The starting design was a 63-residue helical minibinder directed at a bacterial YhcG PDDEXK nuclease domain-containing protein.

Target sequence: MRGSDERQGKAINNFQESLPNIQSDLAKEITKDPYNFDFISIREGYNEKELKDALMDNIQKFLLELGTGFAFVGREYRLVVGETEEFIDMLFYHIKLHCYVVIEVKISAFKPADIGQLGTYITSVNHILKEENDRPTIGLLICKTKDNILAKYASESSKEPIGISEYQLSKLLPDNFKGTLPSIEEIEEELK

Starting binder: EKMLYTDEELRELFKKTIKQGREEGFKEKELRLLSSAFDAYAKGQLTNEQFVSQIELLFNAFR

In silico complex, binder last:
Amino acid sequence: MRGSDERQGKAINNFQESLPNIQSDLAKEITKDPYNFDFISIREGYNEKELKDALMDNIQKFLLELGTGFAFVGREYRLVVGETEEFIDMLFYHIKLHCYVVIEVKISAFKPADIGQLGTYITSVNHILKEENDRPTIGLLICKTKDNILAKYASESSKEPIGISEYQLSKLLPDNFKGTLPSIEEIEEELK
Amino acid sequence: EKMLYTDEELRELFKKTIKQGREEGFKEKELRLLSSAFDAYAKGQLTNEQFVSQIELLFNAFR
Repeated sequence: MRGSDERQGKAINNFQESLPNIQSDLAKEITKDPYNFDFISIREGYNEKELKDALMDNIQKFLLELGTGFAFVGREYRLVVGETEEFIDMLFYHIKLHCYVVIEVKISAFKPADIGQLGTYITSVNHILKEENDRPTIGLLICKTKDNILAKYASESSKEPIGISEYQLSKLLPDNFKGTLPSIEEIEEELK
Repeated sequence: EKMLYTDEELRELFKKTIKQGREEGFKEKELRLLSSAFDAYAKGQLTNEQFVSQIELLFNAFR
């Protein structure tokens, strides 16, 4: 029945060109555009760390928005690539796709350079974490905004399977509340 | 946040969860995903309650 989740299958992507047909179809089906982040409480002038922390503080609701089949693996997931340390924003495993999913979140508009970094993370996961029975790793970039034509052309230039989506976050607290009212946890930290 | 579980209780919960998963025939990848949830907890990336919720979600999905 059409209409219950019109966002599903809408991410700008290169899955058809970068994945086998069955995996490509499922990868498209499970990625949305936009992602609704209105389950978090965050100040109007938030930075990227604040957004990522808020998503993780609400991981159960974030997993519900990502959809069934996502398992959380880690955040700021450290990989050593040669002599370099890389830190993936968020790493998941999708039970039905049988692959890792690298999720990067940007509070800025999509830029083609974002694909290069994501592609490197995908390749790194494939070399370091992926096992023989896993399918190819996919990446999902969730930006504040994107030009759909630019995103499509940029995704076509990537050999790694990448989806590009926006997030929607319209329930913001004004900055004159100094971000948010302190949680009990924040008050307790200040008292230490 | 209520301190419903101590670290020692969660370590025991994890051991029992892995044992039960093996008895129910979980695949090696499924057991590793449960272990990844525990690793995230041990690194401070999940709170006690978030870890319990993740374990329950994964276990039910694999069962």

All structures and binding effects described here were computed, and none was measured in an experiment.

The binder rested its second and third helices against the target's strands and an adjoining helix. From helix 2, Lys29 lay against target Tyr93, hydrogen-bonded to Tyr100 and formed salt bridges with Glu131 and Asp134. Binder Arg32 also paired with Glu131, while binder Leu33 met Tyr93. Target Phe72 was covered by the binder's Ala40 and Leu46, and target Arg75 made both packing and backbone hydrogen-bond contact with Gln45 in the binder's loop.

From helix 3, Gln50 hydrogen-bonded to the backbone of target Met56 and Asp57 and leaned on Ile59. Binder Ser53, Leu58 and Phe62 met target Gln60, Ala71 and Ile95, respectively. Each mutant was made from the best design so far, called the template.

## Mutant 1: Q50M and F62L

As a result of Q50M and F62L, predicted affinity fell. The mutant could not be placed reliably on the target. Methionine lacks the amide with which Gln50 had bonded to the target backbone, and leucine offers target Ile95 less surface than phenylalanine, so either change could have contributed.

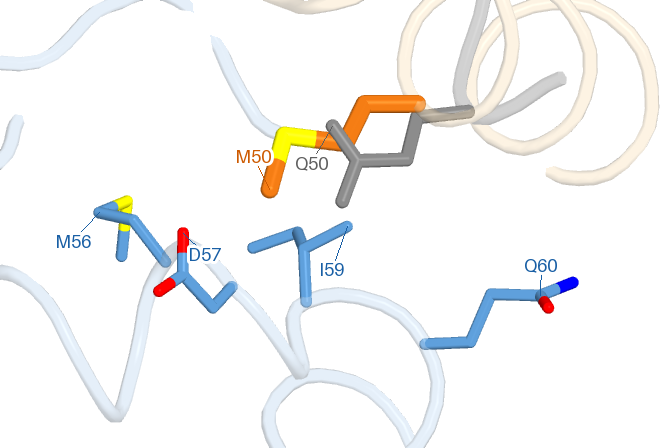
Q50M beside target Met56, Asp57, Ile59 and Gln60, with the old side chain gray, the new one orange and target residues blue. Each close-up shows one of several predicted models, with close polar atoms joined by dashes; a bond that most other predictions lack is treated as absent in the text.

## Mutant 2: Q50E and V52E

For the Q50E and V52E mutant, modelled binding deteriorated sharply, and no dependable pose emerged. Glutamate cannot donate a hydrogen bond as Gln50 could, and its charge may have been unwelcome near target Asp57. Binder Val52 had made no consistent contact, but its share of the loss was not separated.

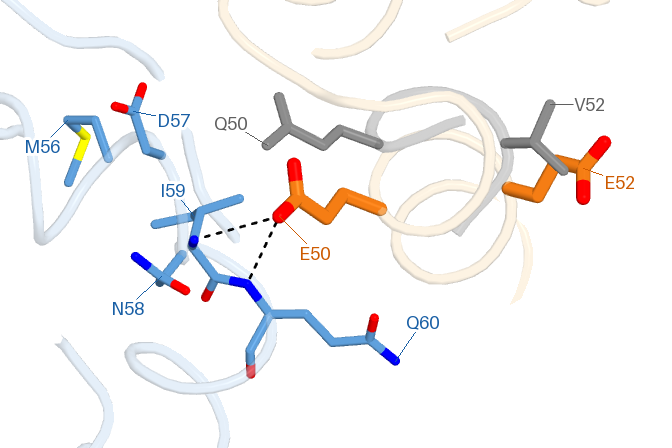
Q50E and V52E with the target stretch from Met56 to Gln60.

## Mutant 3: E28P

Judged against the template, the E28P mutant's predicted hold was neither firmer nor looser. Neither side chain at this helix 2 position engaged the target steadily. Elsewhere, binder Gln54 gained a hydrogen bond to the backbone of target Phe72 while binder Gln50 lost its bond to Met56, perhaps an even trade. The change was not kept.

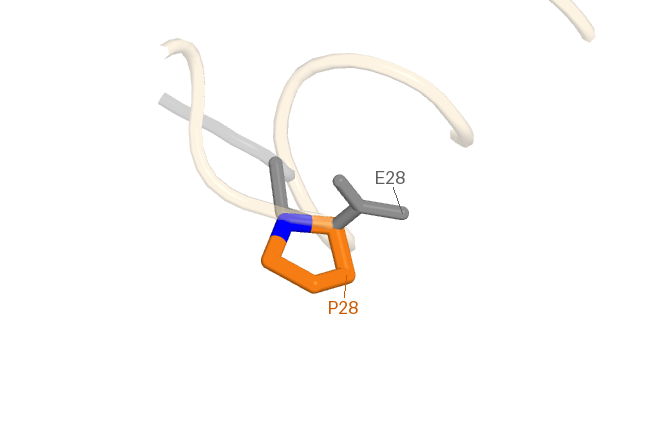
E28P, with no target residue near enough to draw.

## Mutant 4: F62L

The F62L mutant lost predicted affinity. Binder Phe62 had rested on target Ile95, and with leucine the arrangement of the complex became uncertain. This isolated one change from the first mutant and suggested that the broad aromatic ring covered Ile95 better than a smaller, branched side chain.

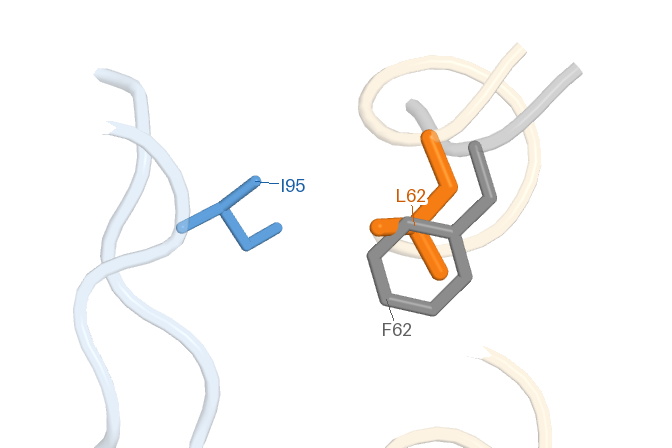
F62L next to target Ile95.

## Mutant 5: R32Q and L57K

Taken together, R32Q and L57K were a large gain for computed binding. Arg32's salt bridge to target Glu131 gave way to a glutamine that only brushed Tyr100 and Glu131. Binder Lys57, like the leucine before it, grazed target Leu63 and Phe70. These contacts did not explain the gain, though they showed that the salt bridge was dispensable. Both changes entered the template.

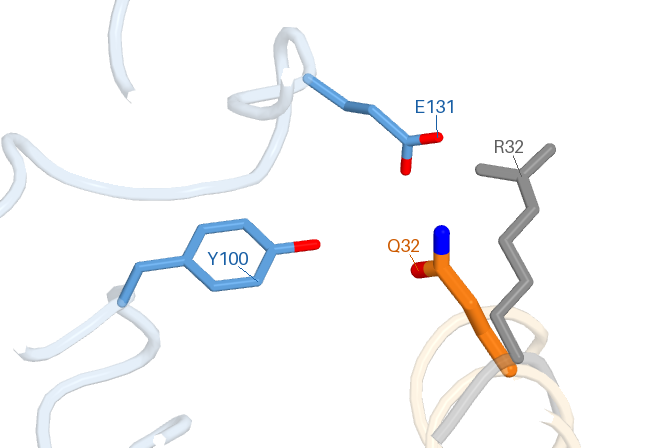
R32Q with target Tyr100 and Glu131.

## Mutant 6: K29R and L58V

With K29R and L58V in place, the target was predicted to be engaged far worse than by the template. The new contacts could not be assigned. Arginine kept the charge, but its wider tip may have fitted poorly where Lys29 had lain along target Tyr93 to reach Glu131 and Asp134. Valine also shortened a side chain that had only just reached target Ala71 and Ile95.

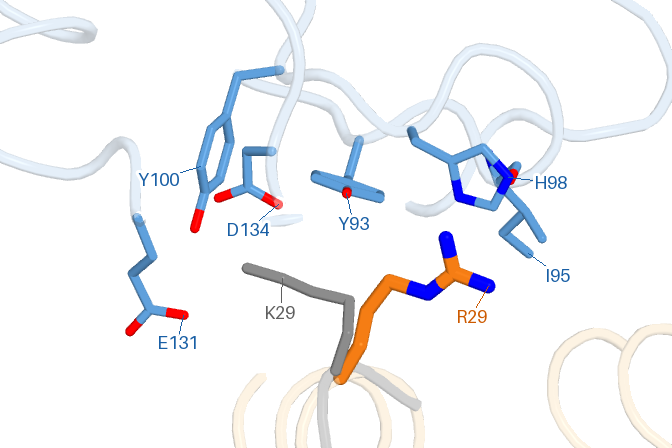
K29R laid onto the earlier pose, among target Tyr93, Tyr100, Glu131 and Asp134.

## Mutant 7: L33A

As a result of L33A, much of the predicted affinity was lost. Binder Leu33 had pressed against target Tyr93, and the alanine mutant found no convincing seat. Trimming the side chain to a methyl group probably removed important hydrophobic packing against the ring.

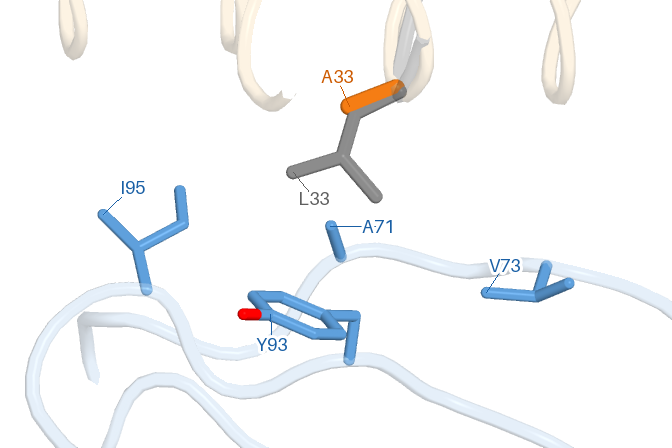
L33A overlaid on the earlier pose, with target Ala71, Val73, Tyr93 and Ile95.

## Mutant 8: I18M and R22K

For the I18M and R22K mutant, modelled binding improved. Both positions lay in helix 1 and had no lasting target contact before or after. Binder Gln32 gained a hydrogen bond to target Glu131, so the effect may have been indirect, through a small adjustment of the helices. Neither change could be credited alone, and the pair was carried forward.

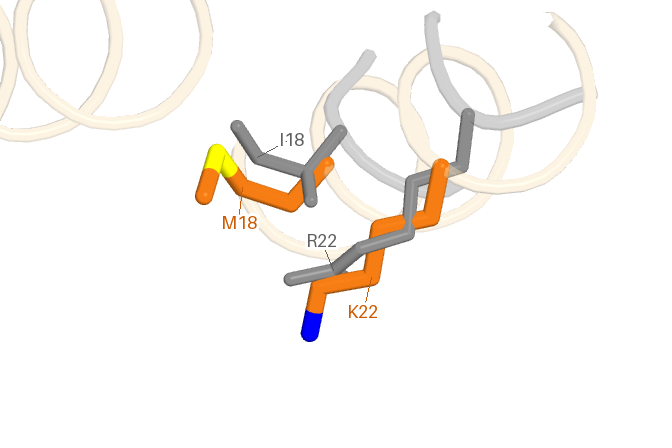
I18M and R22K, with no target residue within drawing range.

## Mutant 9: Q32Y and L33W

Against the template, the predicted hold of the Q32Y and L33W mutant was far looser. Binder Gln32 had bonded to target Glu131, and binder Leu33 had fitted against Tyr93. Two neighbouring aromatic rings may have overcrowded this patch, although the modelled complex was too uncertain to show it.

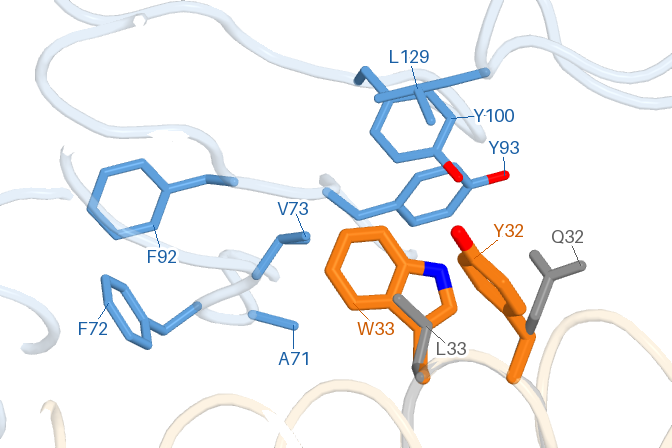
L33W and Q32Y set onto the earlier pose, near target Val73, Tyr93, Tyr100 and Leu129.

## Mutant 10: F59Y

The F59Y mutant kept roughly the same predicted affinity. Neither phenylalanine nor tyrosine at this helix 3 position made regular contact with the target, so the added hydroxyl apparently had nothing to offer the interface. The template retained Phe59.

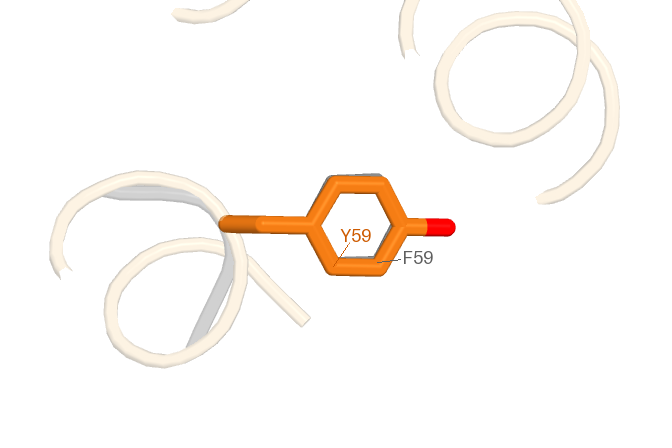
F59Y, with no target residue close enough to appear.

## Mutant 11: L33F and Q54L

Together, L33F and Q54L were a heavy loss for computed binding, and the binder's placement was unresolved. A rigid ring may have fitted target Tyr93 less well than Leu33 had. Leucine at binder position 54 also could not reproduce the glutamine's hydrogen bond to the backbone of target Phe72, leaving two possible causes.

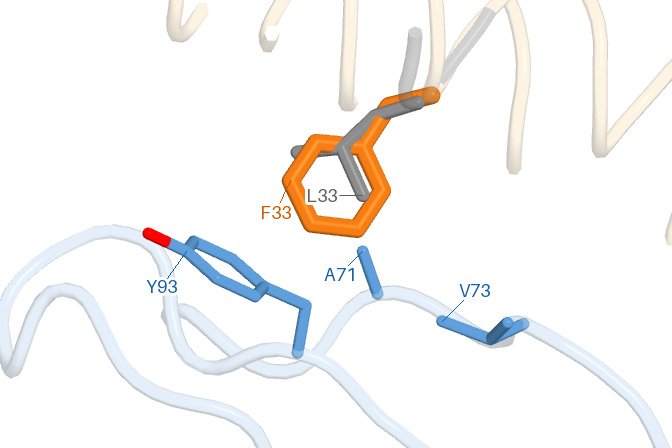
L33F superimposed on the earlier pose, with target Ala71, Val73 and Tyr93.

## Mutant 12: S36F

With S36F in place, the target was predicted to be engaged better than by the template. Ser36 in helix 2 had scarcely reached target Val73, whereas phenylalanine packed against both Val73 and Tyr100. Binder Gln32 and Gln54 lost their hydrogen bonds to target Glu131 and Phe72, but the newly covered nonpolar surface presumably outweighed them. This mutant became the template.

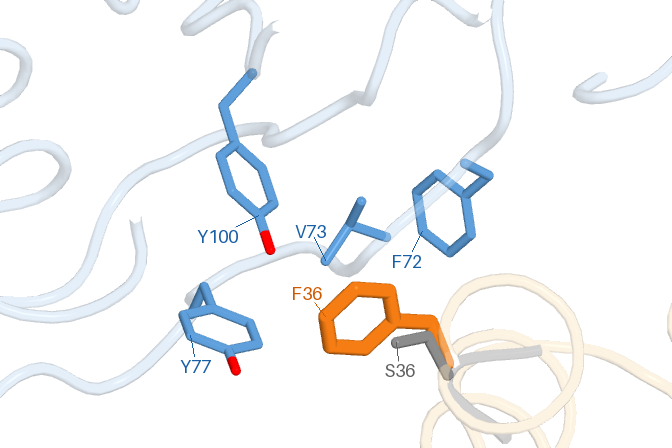
S36F among target Phe72, Val73, Tyr77 and Tyr100.

## Mutant 13: S53T

As a result of S53T, predicted affinity was neither gained nor lost. Serine had hydrogen-bonded to target Gln60 in this template, and threonine, with its extra methyl group, packed against it instead. Binder Gln50 also recovered its bond to the backbone of target Met56. The exchange seemed to balance out and was not adopted.

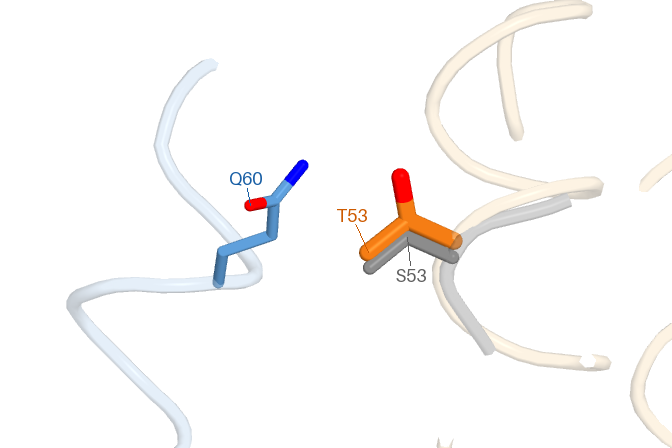
S53T beside target Gln60.

## Mutant 14: A40M and K43V

For the A40M and K43V mutant, computed binding deteriorated greatly, with no trustworthy pose. Binder Ala40 had sat directly against target Phe72, where there may have been little room for methionine. Binder Lys43 had only skimmed target Tyr77, but valine is less suited to a helix and could also have contributed.

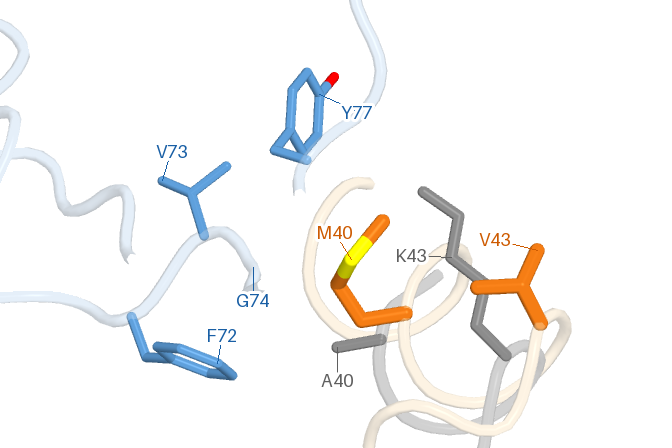
A40M and K43V with target Phe72, Val73, Gly74 and Tyr77.

## Mutant 15: Q54G

Compared with the template, the Q54G mutant's expected hold was much looser. Binder Gln54 had made only glancing contact with target Gln60, Leu63 and Phe72, which hardly explained so large a loss, and the mutant's own contacts were uncertain. Glycine may have destabilized helix 3 or left a gap at the interface.

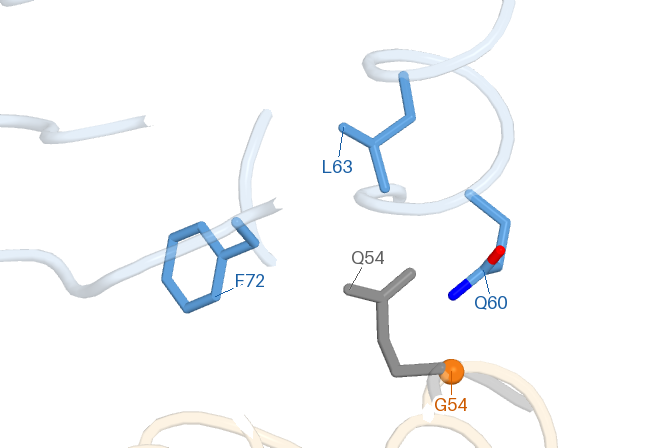
Q54G placed on the earlier pose, with target Gln60, Leu63 and Phe72.

## Mutant 16: L58K

The L58K mutant lost a great deal of predicted affinity. Leucine had lightly touched target Ala71 and Ile95, while lysine packed against Ala71 and hydrogen-bonded to the backbone of Phe72. The closer contacts thus did not account for the result. Plausibly, stripping water from a charged group in these nonpolar surroundings cost more than the bond repaid.

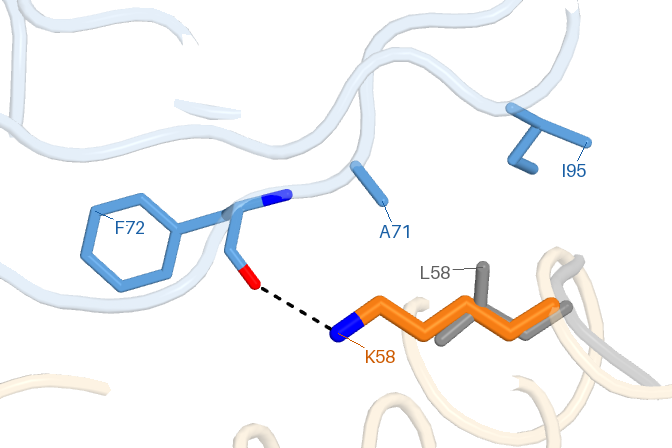
L58K near target Ala71, Phe72 and Ile95.

## Mutant 17: K29V and A40W

In the predictions, K29V and A40W were a severe loss for binding, and no clear docking arrangement remained. Valine could supply neither Lys29's salt bridges to target Glu131 and Asp134 nor its hydrogen bond to Tyr100. Tryptophan brought great bulk where alanine had met target Phe72. Either change might have been enough.

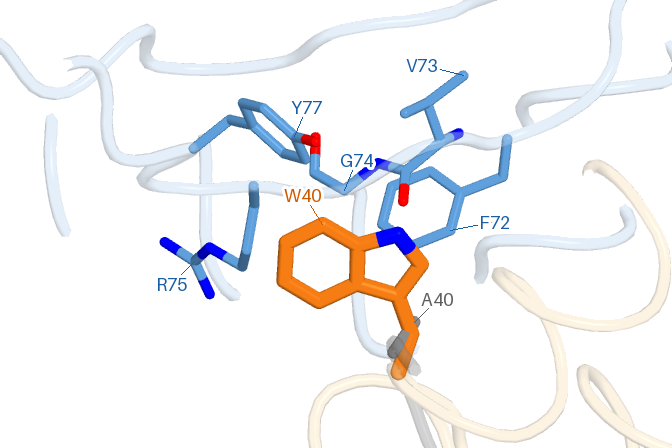
A40W mapped onto the earlier pose, beside target Phe72 through Arg75 and Tyr77.

## Mutant 18: K57L

With K57L in place, the target was predicted to be engaged about as well as by the template. Lysine's faint contact with target Leu63 and Phe70 disappeared, and binder Ser53 gained packing against target Gln60. Because this reversed L57K at no evident cost, it suggested that R32Q had driven the fifth mutant's gain, although the background had since changed. Lys57 stayed.

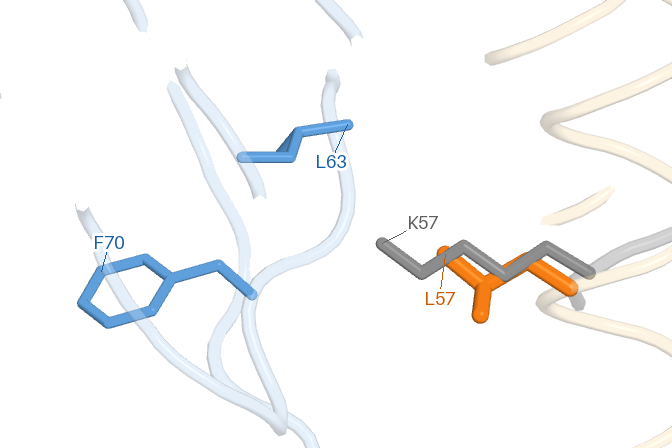
K57L with target Leu63 and Phe70.

## The final design and what the target favored

The best design was the twelfth mutant, which carried I18M, R22K, R32Q, S36F and L57K and was predicted to bind far better than the starting design.

Final binder: EKMLYTDEELRELFKKTMKQGKEEGFKEKELQLLSFAFDAYAKGQLTNEQFVSQIEKLFNAFR

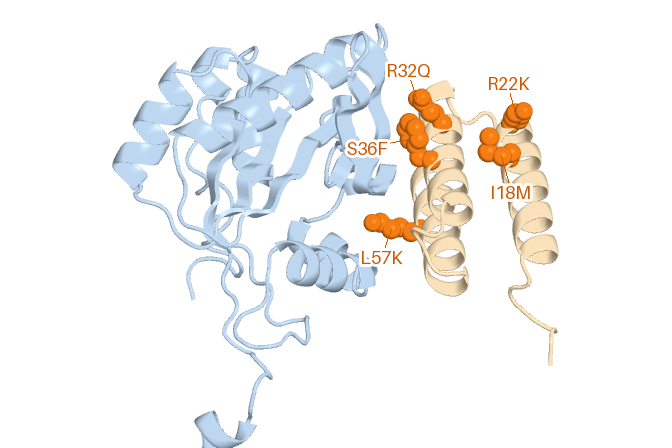
The whole final complex, with the target pale blue, the binder pale orange and side chains that differ from the start as orange spheres.

In this confidently modelled interface, the predictions favored a helix 2 with side chains of well-matched sizes. Binder Lys29 reached along target Tyr93 to Tyr100 and the acidic Glu131 and Asp134. A medium-sized Leu33 suited target Tyr93, an aromatic Phe36 covered target Val73 and Tyr100, and a small Ala40 fitted target Phe72. Of these choices, only those at 33 and 36 were tested by single changes.

In helix 3, the predictions favored phenylalanine at 62 against target Ile95, glutamine over glycine at 54, and leucine over lysine at 58. Paired changes also pointed to keeping the neutral amide of binder Gln50 against the backbone of target Asp57. The binder's loop residues Gln45 and Leu46 still met target Arg75 and Phe72, but were never varied.

The predictions argued against shrinking position 33, placing glycine at 54 or putting a positive charge at 58, and less directly against replacing Lys29 or enlarging positions 33 and 40. They tolerated variation at 28, 53, 57 and 59 and required no salt bridge from position 32. Overall, they favored snug nonpolar cover of the target's strands, with polar anchors on either side.